# Fitting a helical minibinder to the ribonuclease P protein

A surface that mixes aromatic rings, positive charges and exposed backbone poses an awkward chemical problem. A binder has to cover the greasy parts while finding partners for the polar groups it takes away from water. The target here, the ribonuclease P protein component from Apibacter, presented such a surface.

Target sequence: MNQKYSRNEHLKNYKQIQYLFENGVWVNKYPLKLIHCPNLDQATNFHKFGVSVSKRNYKRAVDRNYIKRLLRECFRLNKDQLYSAFSQPHLFMLLYVGKEIITYKDLEDTYKNLLNKCSFKEQV

The starting design was a 72-residue minibinder with no reliably predicted position on the target.

Starting sequence: SSEEEEMQRLLMRLLQRAHQRSMRRMEVVKAEAGDGSEEIREAFLEIIHDFAAQAAFLQRRKDAGTLQEGDD

Computed backbone of the complex, before any changes:
């Protein structure tokens, strides 16, 4: 699987985001939270992935953009593990809910642990 | 254990209230922003993040053995 975050994988549509929040399943590993649901939009054949960092917790755009870059890197480098947990296209939103800036190593370790929890839920 | 069941019920109630507040905030943002999808999307993401942050806060207090009713 490629290690790109292609335009087709970008979750930007607010109606899809609203649907995800209303119908999604949360998977949690502090400081990360992931919400996911099947992508039932007939106009798409792709998984859609988005990231979020709160303006309330991080007033400076440079800090938010830094964390968003780390979240996207976690996604790009671990797409195989994420996508293997799901048999059909899904919508995903990865949220950083920590109040402290984190190293990439600790973030990626947490992300991989988070994805392991997705695999256990899907098997049930 | 009955303690785990009570904690789960309280957490679910708090998440349901946060979800309802988030939906109401979204309707206000739609009304104020009109049909500007970028502003609506950003506002909705902030509402989702507030919801997730409340859940994370409650989980940390549960893990520490201290949960007080009414905490946001």
């Amino acid at each position: 699987m490629n290690q790109k975050y292609s335009r087709n994988e970008h979750l930007k549509n607010y109606k899809q985001i609203q649907y995800l929040f209303e119908n999604g399943v949360w998977v949690n590993k502090y400081p990360l939270k992931l919400i996911h649901c099947p992508n039932l939009d007939q106009a798409t054949n792709f998984h859609k992935f988005g990231v979020s960092v709160s303006k309330r917790n991080y007033k400076r755009a440079v800090d938010r953009n830094y964390i968003k870059r780390l979240l996207r890197e976690c996604f790009r480098l671990n797409k195989d593990q994420l996508y293997s947990a799901f048999s059909q296209p899904h919508l995903f939103m990865l949220l950083y809910v920590g109040k402290e800036i984190i190293t990439y190593k600790d973030l990626e370790d947490t992300y991989k642990n988070l994805l392991n929890k997705c695999s256990f839920k899907e098997q049930v | 254990s009955s303690e785990e069941e009570e904690m789960q019920r309280l957490l679910m109630r708090l998440l349901q209230r946060a979800h309802q507040r988030s939906m109401r905030r979204m309707e206000v943002v739609k009304a104020e922003a009109g049909d500007g999808s970028e502003e609506i999307r950003e506002a909705f993401l902030e509402i989702i993040h507030d919801f997730a942050a409340q859940a994370a806060f409650l989980q940390r207090r549960k893990d520490a053995g201290t949960l007080q009713e009414g905490d946001d």

At each step, a script mutated the baseline, meaning the best design so far. All structures and binding changes were computed predictions, and none was confirmed by measurement.

## Step 1: Arg60Ile

The first change to the binder was Arg60Ile, in helix 2, and the predicted outcome for binding was a decline. The mutation traded a positive charge for a branched hydrocarbon, but neither version docked convincingly, so contacts could not explain the result. Arg60 stayed.

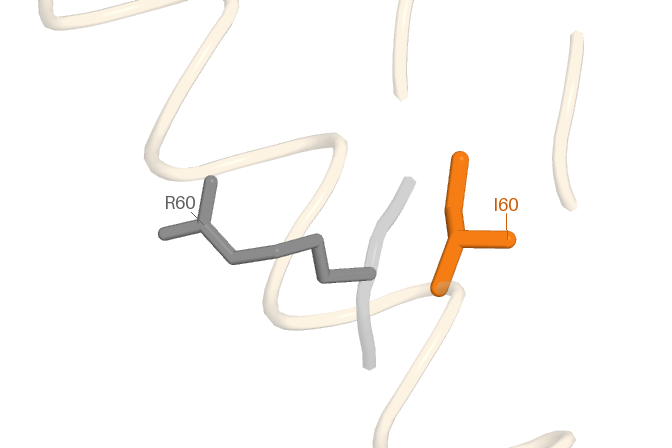
Arg60Ile, with the old binder laid onto the new pose, the old side chain gray and the new one orange; target residues, blue in close-ups, were too distant to draw. Dashes in these pictures mark polar contacts in a single prediction; the discussion ignores those that don't recur across predictions.

## Step 2: Ala18Val

On mutating Ala18Val in helix 1, predicted binding went up. The binder now took a defined position, although Val18 made no consistent contact with the target. The larger side chain may have helped indirectly, through the binder's own packing. This design became the baseline.

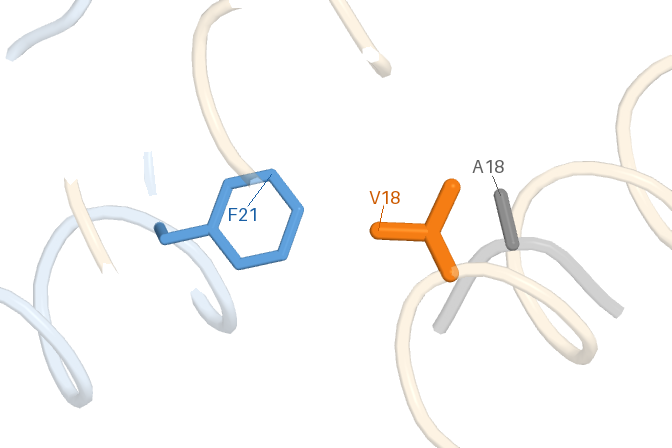
Ala18Val near the target's Phe21, with the old binder laid onto the new pose.

## Step 3: His49Leu

With His49Leu in helix 2, the binder was expected to bind far worse. The histidine had hydrogen-bonded to the target's Ser52 side chain and the backbone of Ser52, Val53 and Ser54, while resting against those residues and Leu95. Leucine's side chain cannot form hydrogen bonds, which may be why the variant had no dependable placement. His49 was kept.

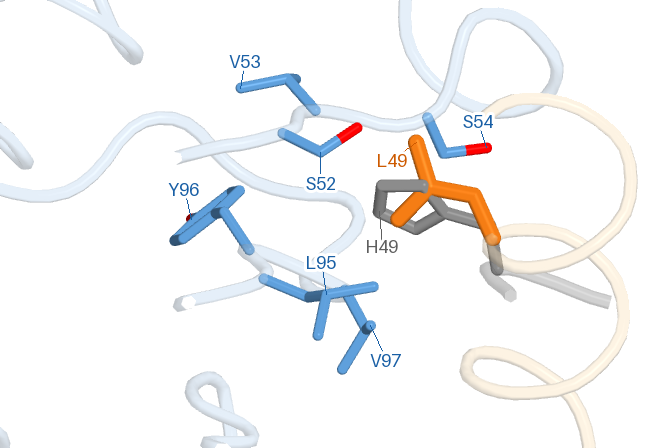
His49Leu beside target residues including Ser52, Val53, Ser54 and Leu95.

## Step 4: Met23Val, Ala56Asp and Phe57Tyr

Three changes were made together: Met23Val in helix 1, and Ala56Asp and Phe57Tyr in helix 2. The predicted outcome was a large improvement.

Met23 had lacked a lasting contact, whereas Val23 sat against the target's Phe21 and Glu22. Ala56 had only grazed the target's Lys33, whereas the negatively charged Asp56 formed a salt bridge with it. Neither ring at position 57 consistently reached the target.

Elsewhere in the binder, His19 gained a hydrogen bond to the backbone of target Phe21, Ser22 settled against that same residue, and Met26 met target Gln18, while Ile48 lost contact with target Leu95. A closer fit along helix 1 and a new charge pair were both plausible contributors, but this step could not separate them. All three mutations entered the baseline.

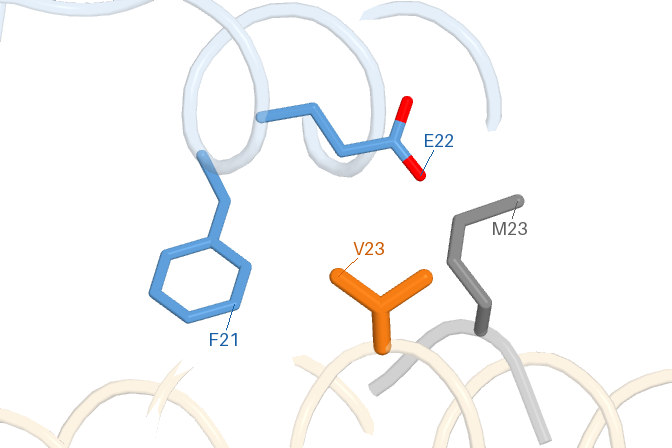
Met23Val beside the target's Phe21 and Glu22, with the old binder laid onto the new pose.

## Step 5: Asp56Gly

For Asp56Gly, predicted binding went down sharply. Glycine removed the carboxylate that had paired with the target's Lys33, and the binder's position became uncertain. Losing the salt bridge was a likely cause, perhaps compounded by glycine's tendency to loosen helices. The baseline kept Asp56.

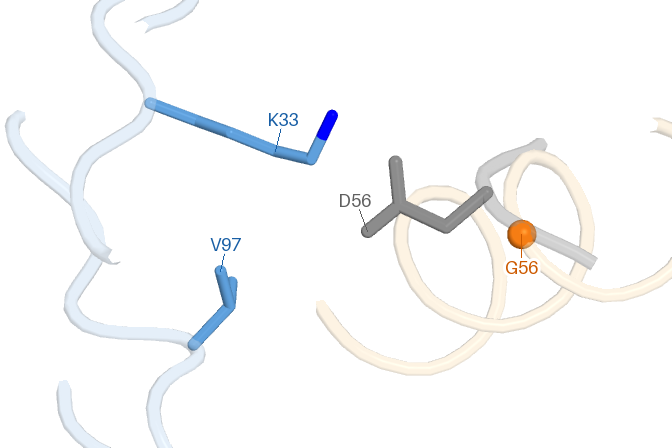
Asp56Gly with the target's Lys33 and Val97.

## Step 6: Ile40Val

With Ile40Val in helix 2, the modelled binder held the target far worse. Valine, one carbon smaller, still touched the target's Tyr14, but the interface shifted. The binder's Leu15, Met26 and Phe44 gained contacts with target Phe21, Tyr14 and Ile17, respectively. Meanwhile, binder His19 and Ser22 lost their hold on Phe21, including the backbone hydrogen bond. The new contacts apparently did not repay those losses, and Ile40 remained.

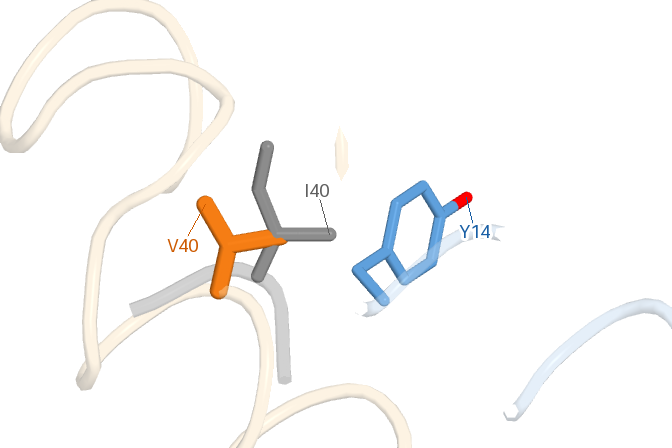
Ile40Val next to the target's Tyr14.

## Step 7: Glu46Gln

The next change was Glu46Gln, in helix 2, and the computed outcome was a steep decline. Glu46 had lain against the target's Lys55 and hydrogen-bonded to its backbone. Glutamine has nearly the same shape but no charge, and the variant failed to dock reliably. This suggested that the carboxylate mattered, as a strong hydrogen-bond acceptor beside a basic loop. The mutation was dropped.

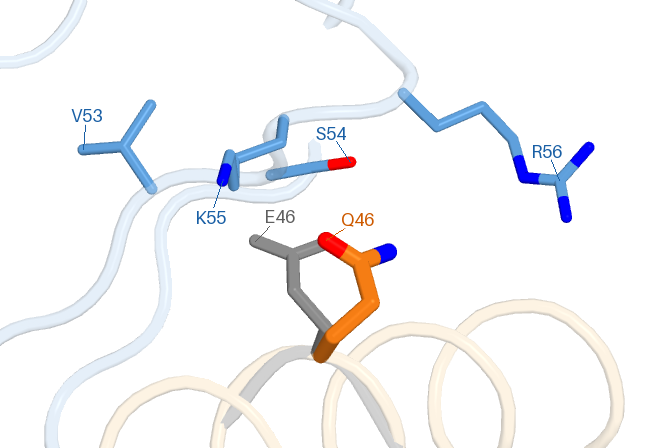
Glu46Gln alongside the target's Val53, Ser54, Lys55 and Arg56.

## Step 8: His19Phe

For His19Phe in helix 1, predicted binding fell a long way. His19 had both touched the target's Phe21 and hydrogen-bonded to its backbone. Phenylalanine kept an aromatic ring but lacked the nitrogens needed for that bond, and no clear binding arrangement emerged. A ring alone seemed insufficient, and histidine stayed.

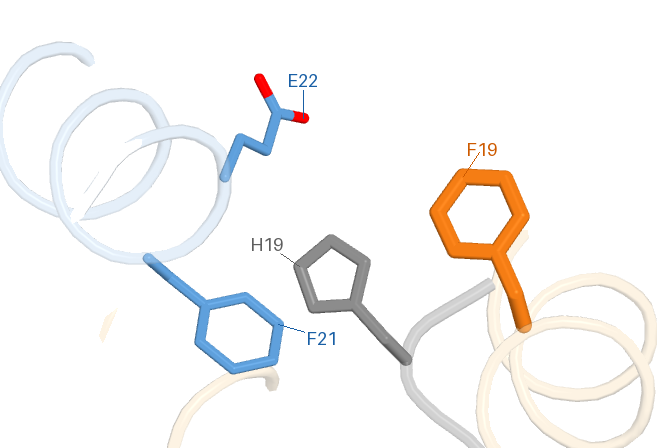
His19Phe near the target's Phe21 and Glu22, with the variant laid onto the earlier design's pose.

## Step 9: Ile48Met

With Ile48Met in helix 2, the binder was predicted to bind much more weakly. Ile48 had nestled against the target's Phe21 and Trp26, whereas the variant could not be placed with confidence. Methionine is also hydrophobic, but it is unbranched and more flexible, so these rings may have favored isoleucine's compact shape. The baseline was unchanged.

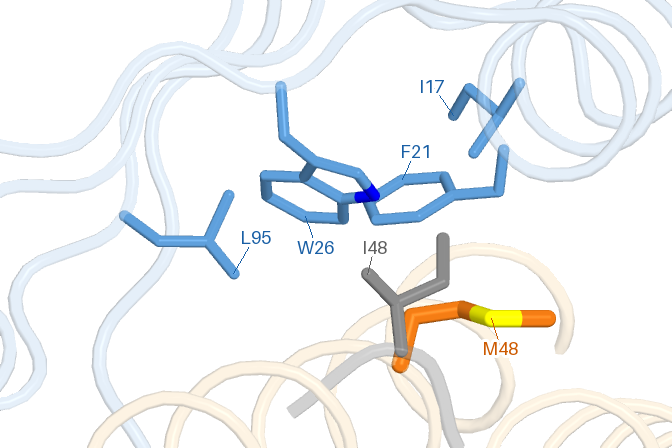
Ile48Met among the target's Ile17, Phe21, Trp26 and Leu95.

## Step 10: Glu46Gly

The binder next received Glu46Gly, and the predicted outcome was a large decline. Glycine left no side chain to reach the target's Lys55 or its backbone, and the complex lost its defined arrangement. As with glutamine, the missing carboxylate offered a reasonable explanation. Glu46 was retained.

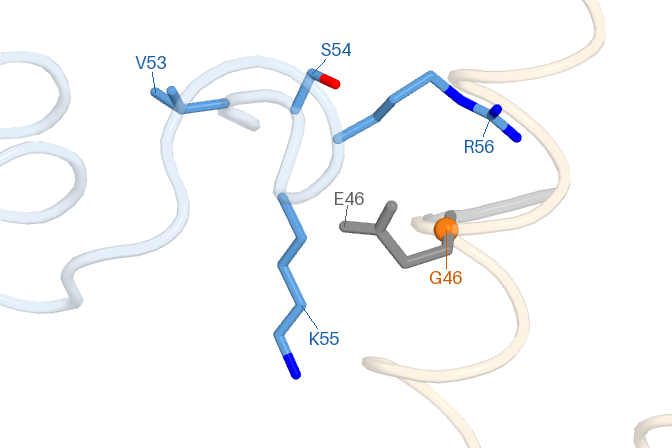
Glu46Gly beside the target's Val53, Ser54, Lys55 and Arg56.

## Step 11: Leu45Gly

For Leu45Gly in helix 2, computed binding dropped steeply. Leu45 had rested on the target's Met93, and without it the binder found no settled position. The mutation removed hydrophobic surface and replaced a good helix former with a poor one, either of which could have hurt. Leucine stayed.

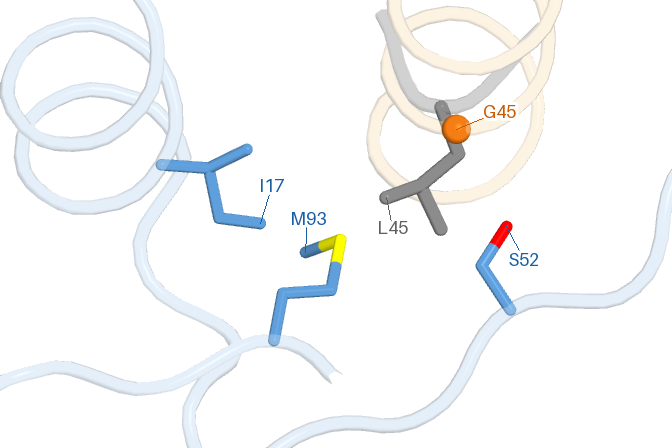
Leu45Gly with the target's Ile17, Ser52 and Met93.

## Step 12: Asp56Ser

With Asp56Ser in place, binding was expected to be far worse. Serine still reached the target's Lys33, but through a hydrogen bond instead of a salt bridge. Binder Val23 also lost target Phe21, and binder Met26 lost target Gln18. A neutral hydroxyl appeared to be a poor substitute for aspartate, and it was not carried forward.

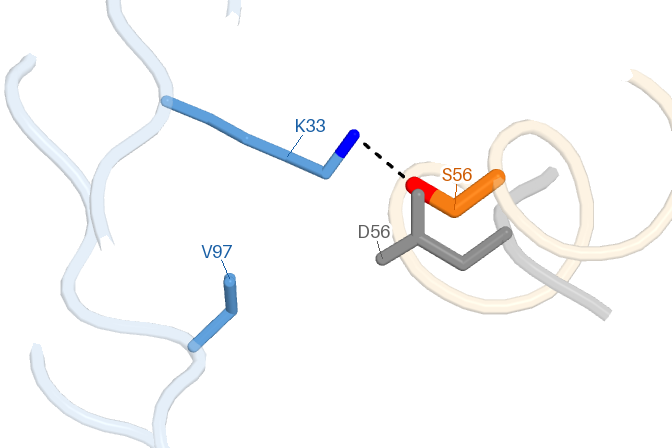
Asp56Ser near the target's Lys33 and Val97.

## Step 13: Asp56Glu

Another change at this position was Asp56Glu, and the modelled outcome was a large decline. The salt bridge to the target's Lys33 survived, but hydrogen bonds disappeared between binder His19 and the target's Phe21 backbone, and between binder Lys30 and target Gln18. Accommodating glutamate's extra methylene may have shifted the binder enough to disturb helix 1. Aspartate was kept.

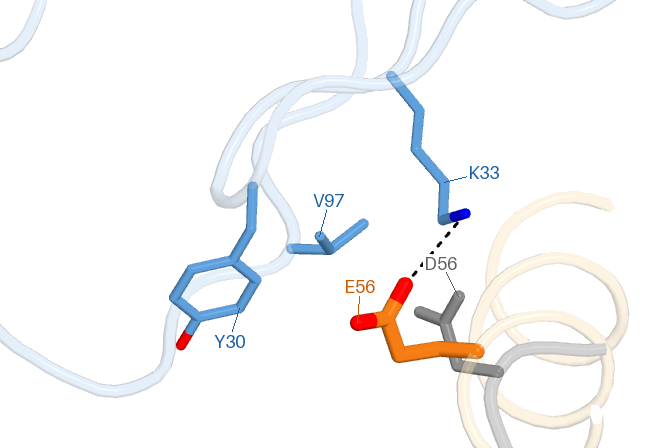
Asp56Glu with the target's Tyr30, Lys33 and Val97.

## Step 14: Glu46His

For Glu46His, predicted binding went far down. Glutamate's grip on the target's Lys55 gave way to an uncertain placement. Histidine can hydrogen-bond, but like glutamine and glycine it lacks a negative charge, which again pointed toward a need for the acid. The baseline stood.

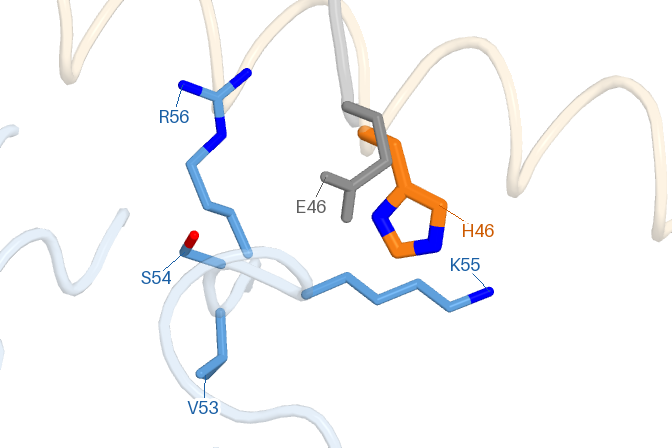
Glu46His near the target's Val53, Ser54, Lys55 and Arg56.

## Step 15: Asp56Ile

With Asp56Ile in place, the binder was predicted to hold the target much less well. A hydrocarbon could not replace the salt bridge to the target's Lys33, and no trustworthy docking remained. Together with glycine, serine and glutamate, this suggested that both charge and length mattered here. Asp56 stayed.

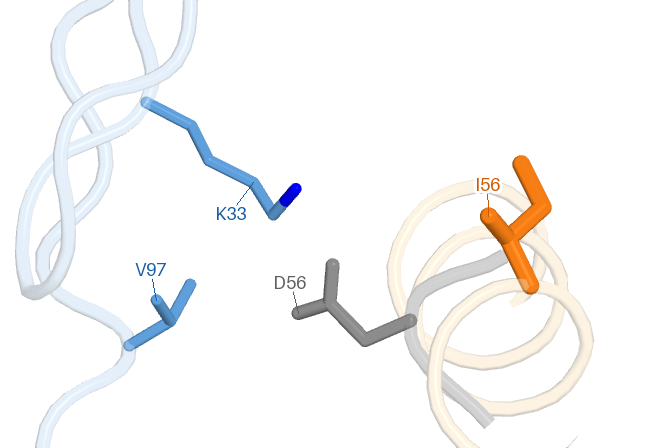
Asp56Ile near the target's Lys33 and Val97, with the variant laid onto the earlier design's pose.

## Step 16: His49Phe

The binder was then changed by His49Phe, and the computed outcome was a severe decline. In this baseline, His49 had hydrogen-bonded to the target's Ser52 side chain and Ser54 backbone while also touching Val53 and Leu95. Phenylalanine, like leucine earlier, left the binding position unresolved. Hydrophobic bulk apparently could not stand in for a polar ring, and His49 remained.

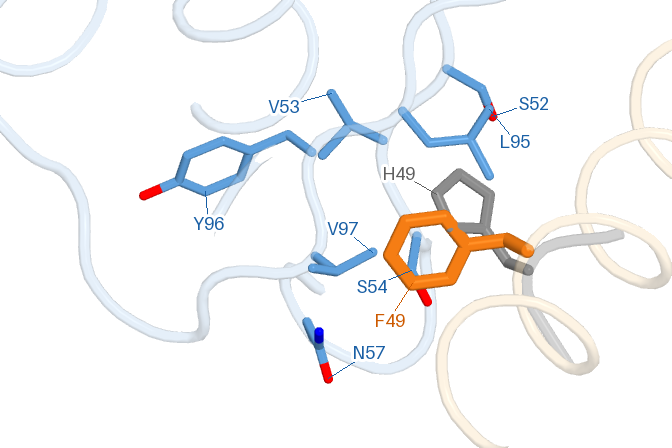
His49Phe among target residues including Ser52, Val53, Ser54 and Leu95.

## Step 17: Lys30Tyr

For Lys30Tyr in helix 1, expected binding fell sharply. Lys30 had lain along the target's Tyr14 and hydrogen-bonded to Gln18, whereas tyrosine made no persistent contact. The binder also lost His19's hydrogen bond and Ser22's contact with target Phe21, along with Val23's contact with target Glu22. A rigid ring probably could not reproduce lysine's flexible reach. The mutation was discarded.

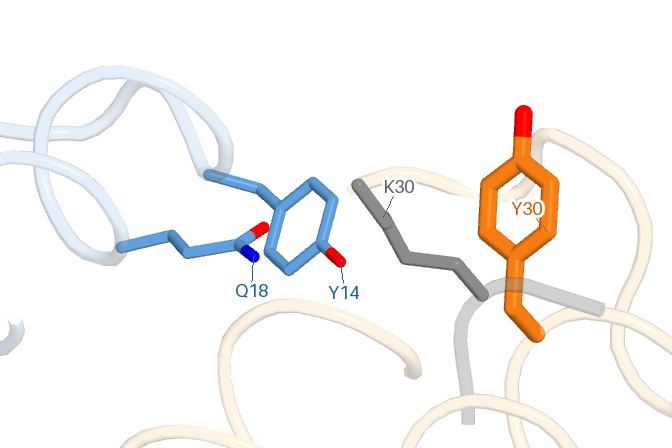
Lys30Tyr beside the target's Tyr14 and Gln18.

## Step 18: Ala43Gly

With Ala43Gly in helix 2, the binder was predicted to bind better. Neither residue consistently touched the target, but nearby binder residues gained contacts: Glu42 formed a salt bridge with target Lys55, and Leu45 reached target Ile17. Glycine usually costs helix stability, yet here it may have permitted a useful local adjustment. The mutation was carried forward.

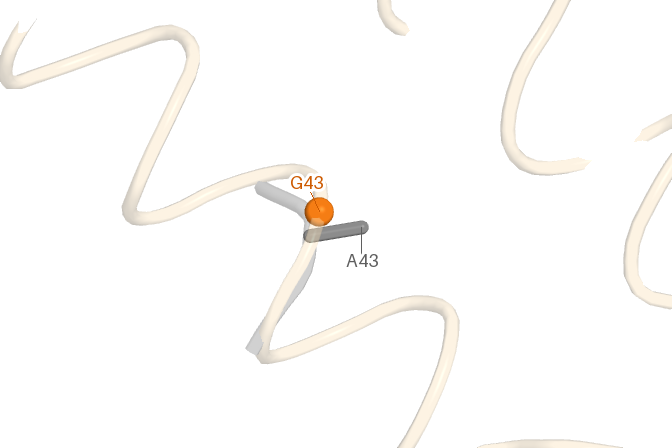
Ala43Gly, with no target residue close enough to be drawn.

## What the predictions favored

The best design combined Ala18Val, Met23Val, Ala43Gly, Ala56Asp and Phe57Tyr. Its predicted binding was far better than at the start, and its interface was modelled with confidence.

Final sequence: SSEEEEMQRLLMRLLQRVHQRSVRRMEVVKAEAGDGSEEIREGFLEIIHDFAAQADYLQRRKDAGTLQEGDD

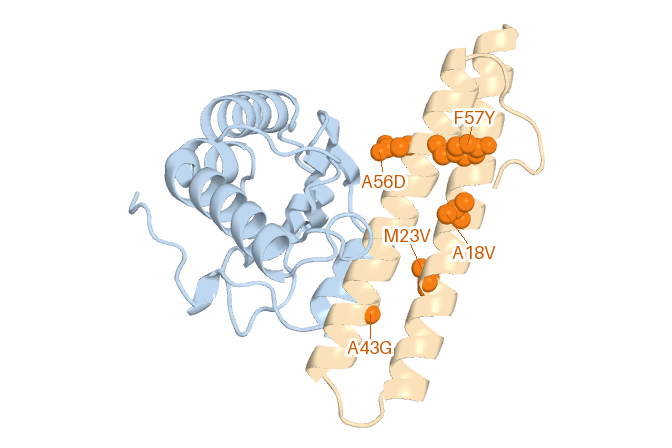
The whole final complex, with the target pale blue, the binder pale orange and the side chains that differ from the start as orange spheres.

The predictions favored a hydrophobic face on helix 2. Binder Ile40 and Phe44 covered target Tyr14, binder Leu45 met target Ile17 and Met93, and binder Ile48 and Phe51 lay against target Phe21 and Trp26. Shape appeared to matter, since even valine at position 40 and methionine at 48 fared far worse.

Around that face, they favored closely matched polar side chains: histidine at binder position 49 for the target's Ser52 and Ser54, glutamate at 46 for the backbone of target Lys55, and the shorter aspartate at 56 for target Lys33. On helix 1, they favored histidine at 19 for the target's Phe21 backbone, and a long, flexible lysine at 30 for its Tyr14 and Gln18. Binder Val23 also sat in the interface, though its contribution was never isolated.

The predictions argued against making either histidine hydrophobic, neutralizing the acids at 46 and 56, lengthening Asp56, or stripping Leu45 to glycine. They also favored looking beyond the contact surface, where valine at 18 and glycine at 43 each improved computed binding without a lasting target contact of their own.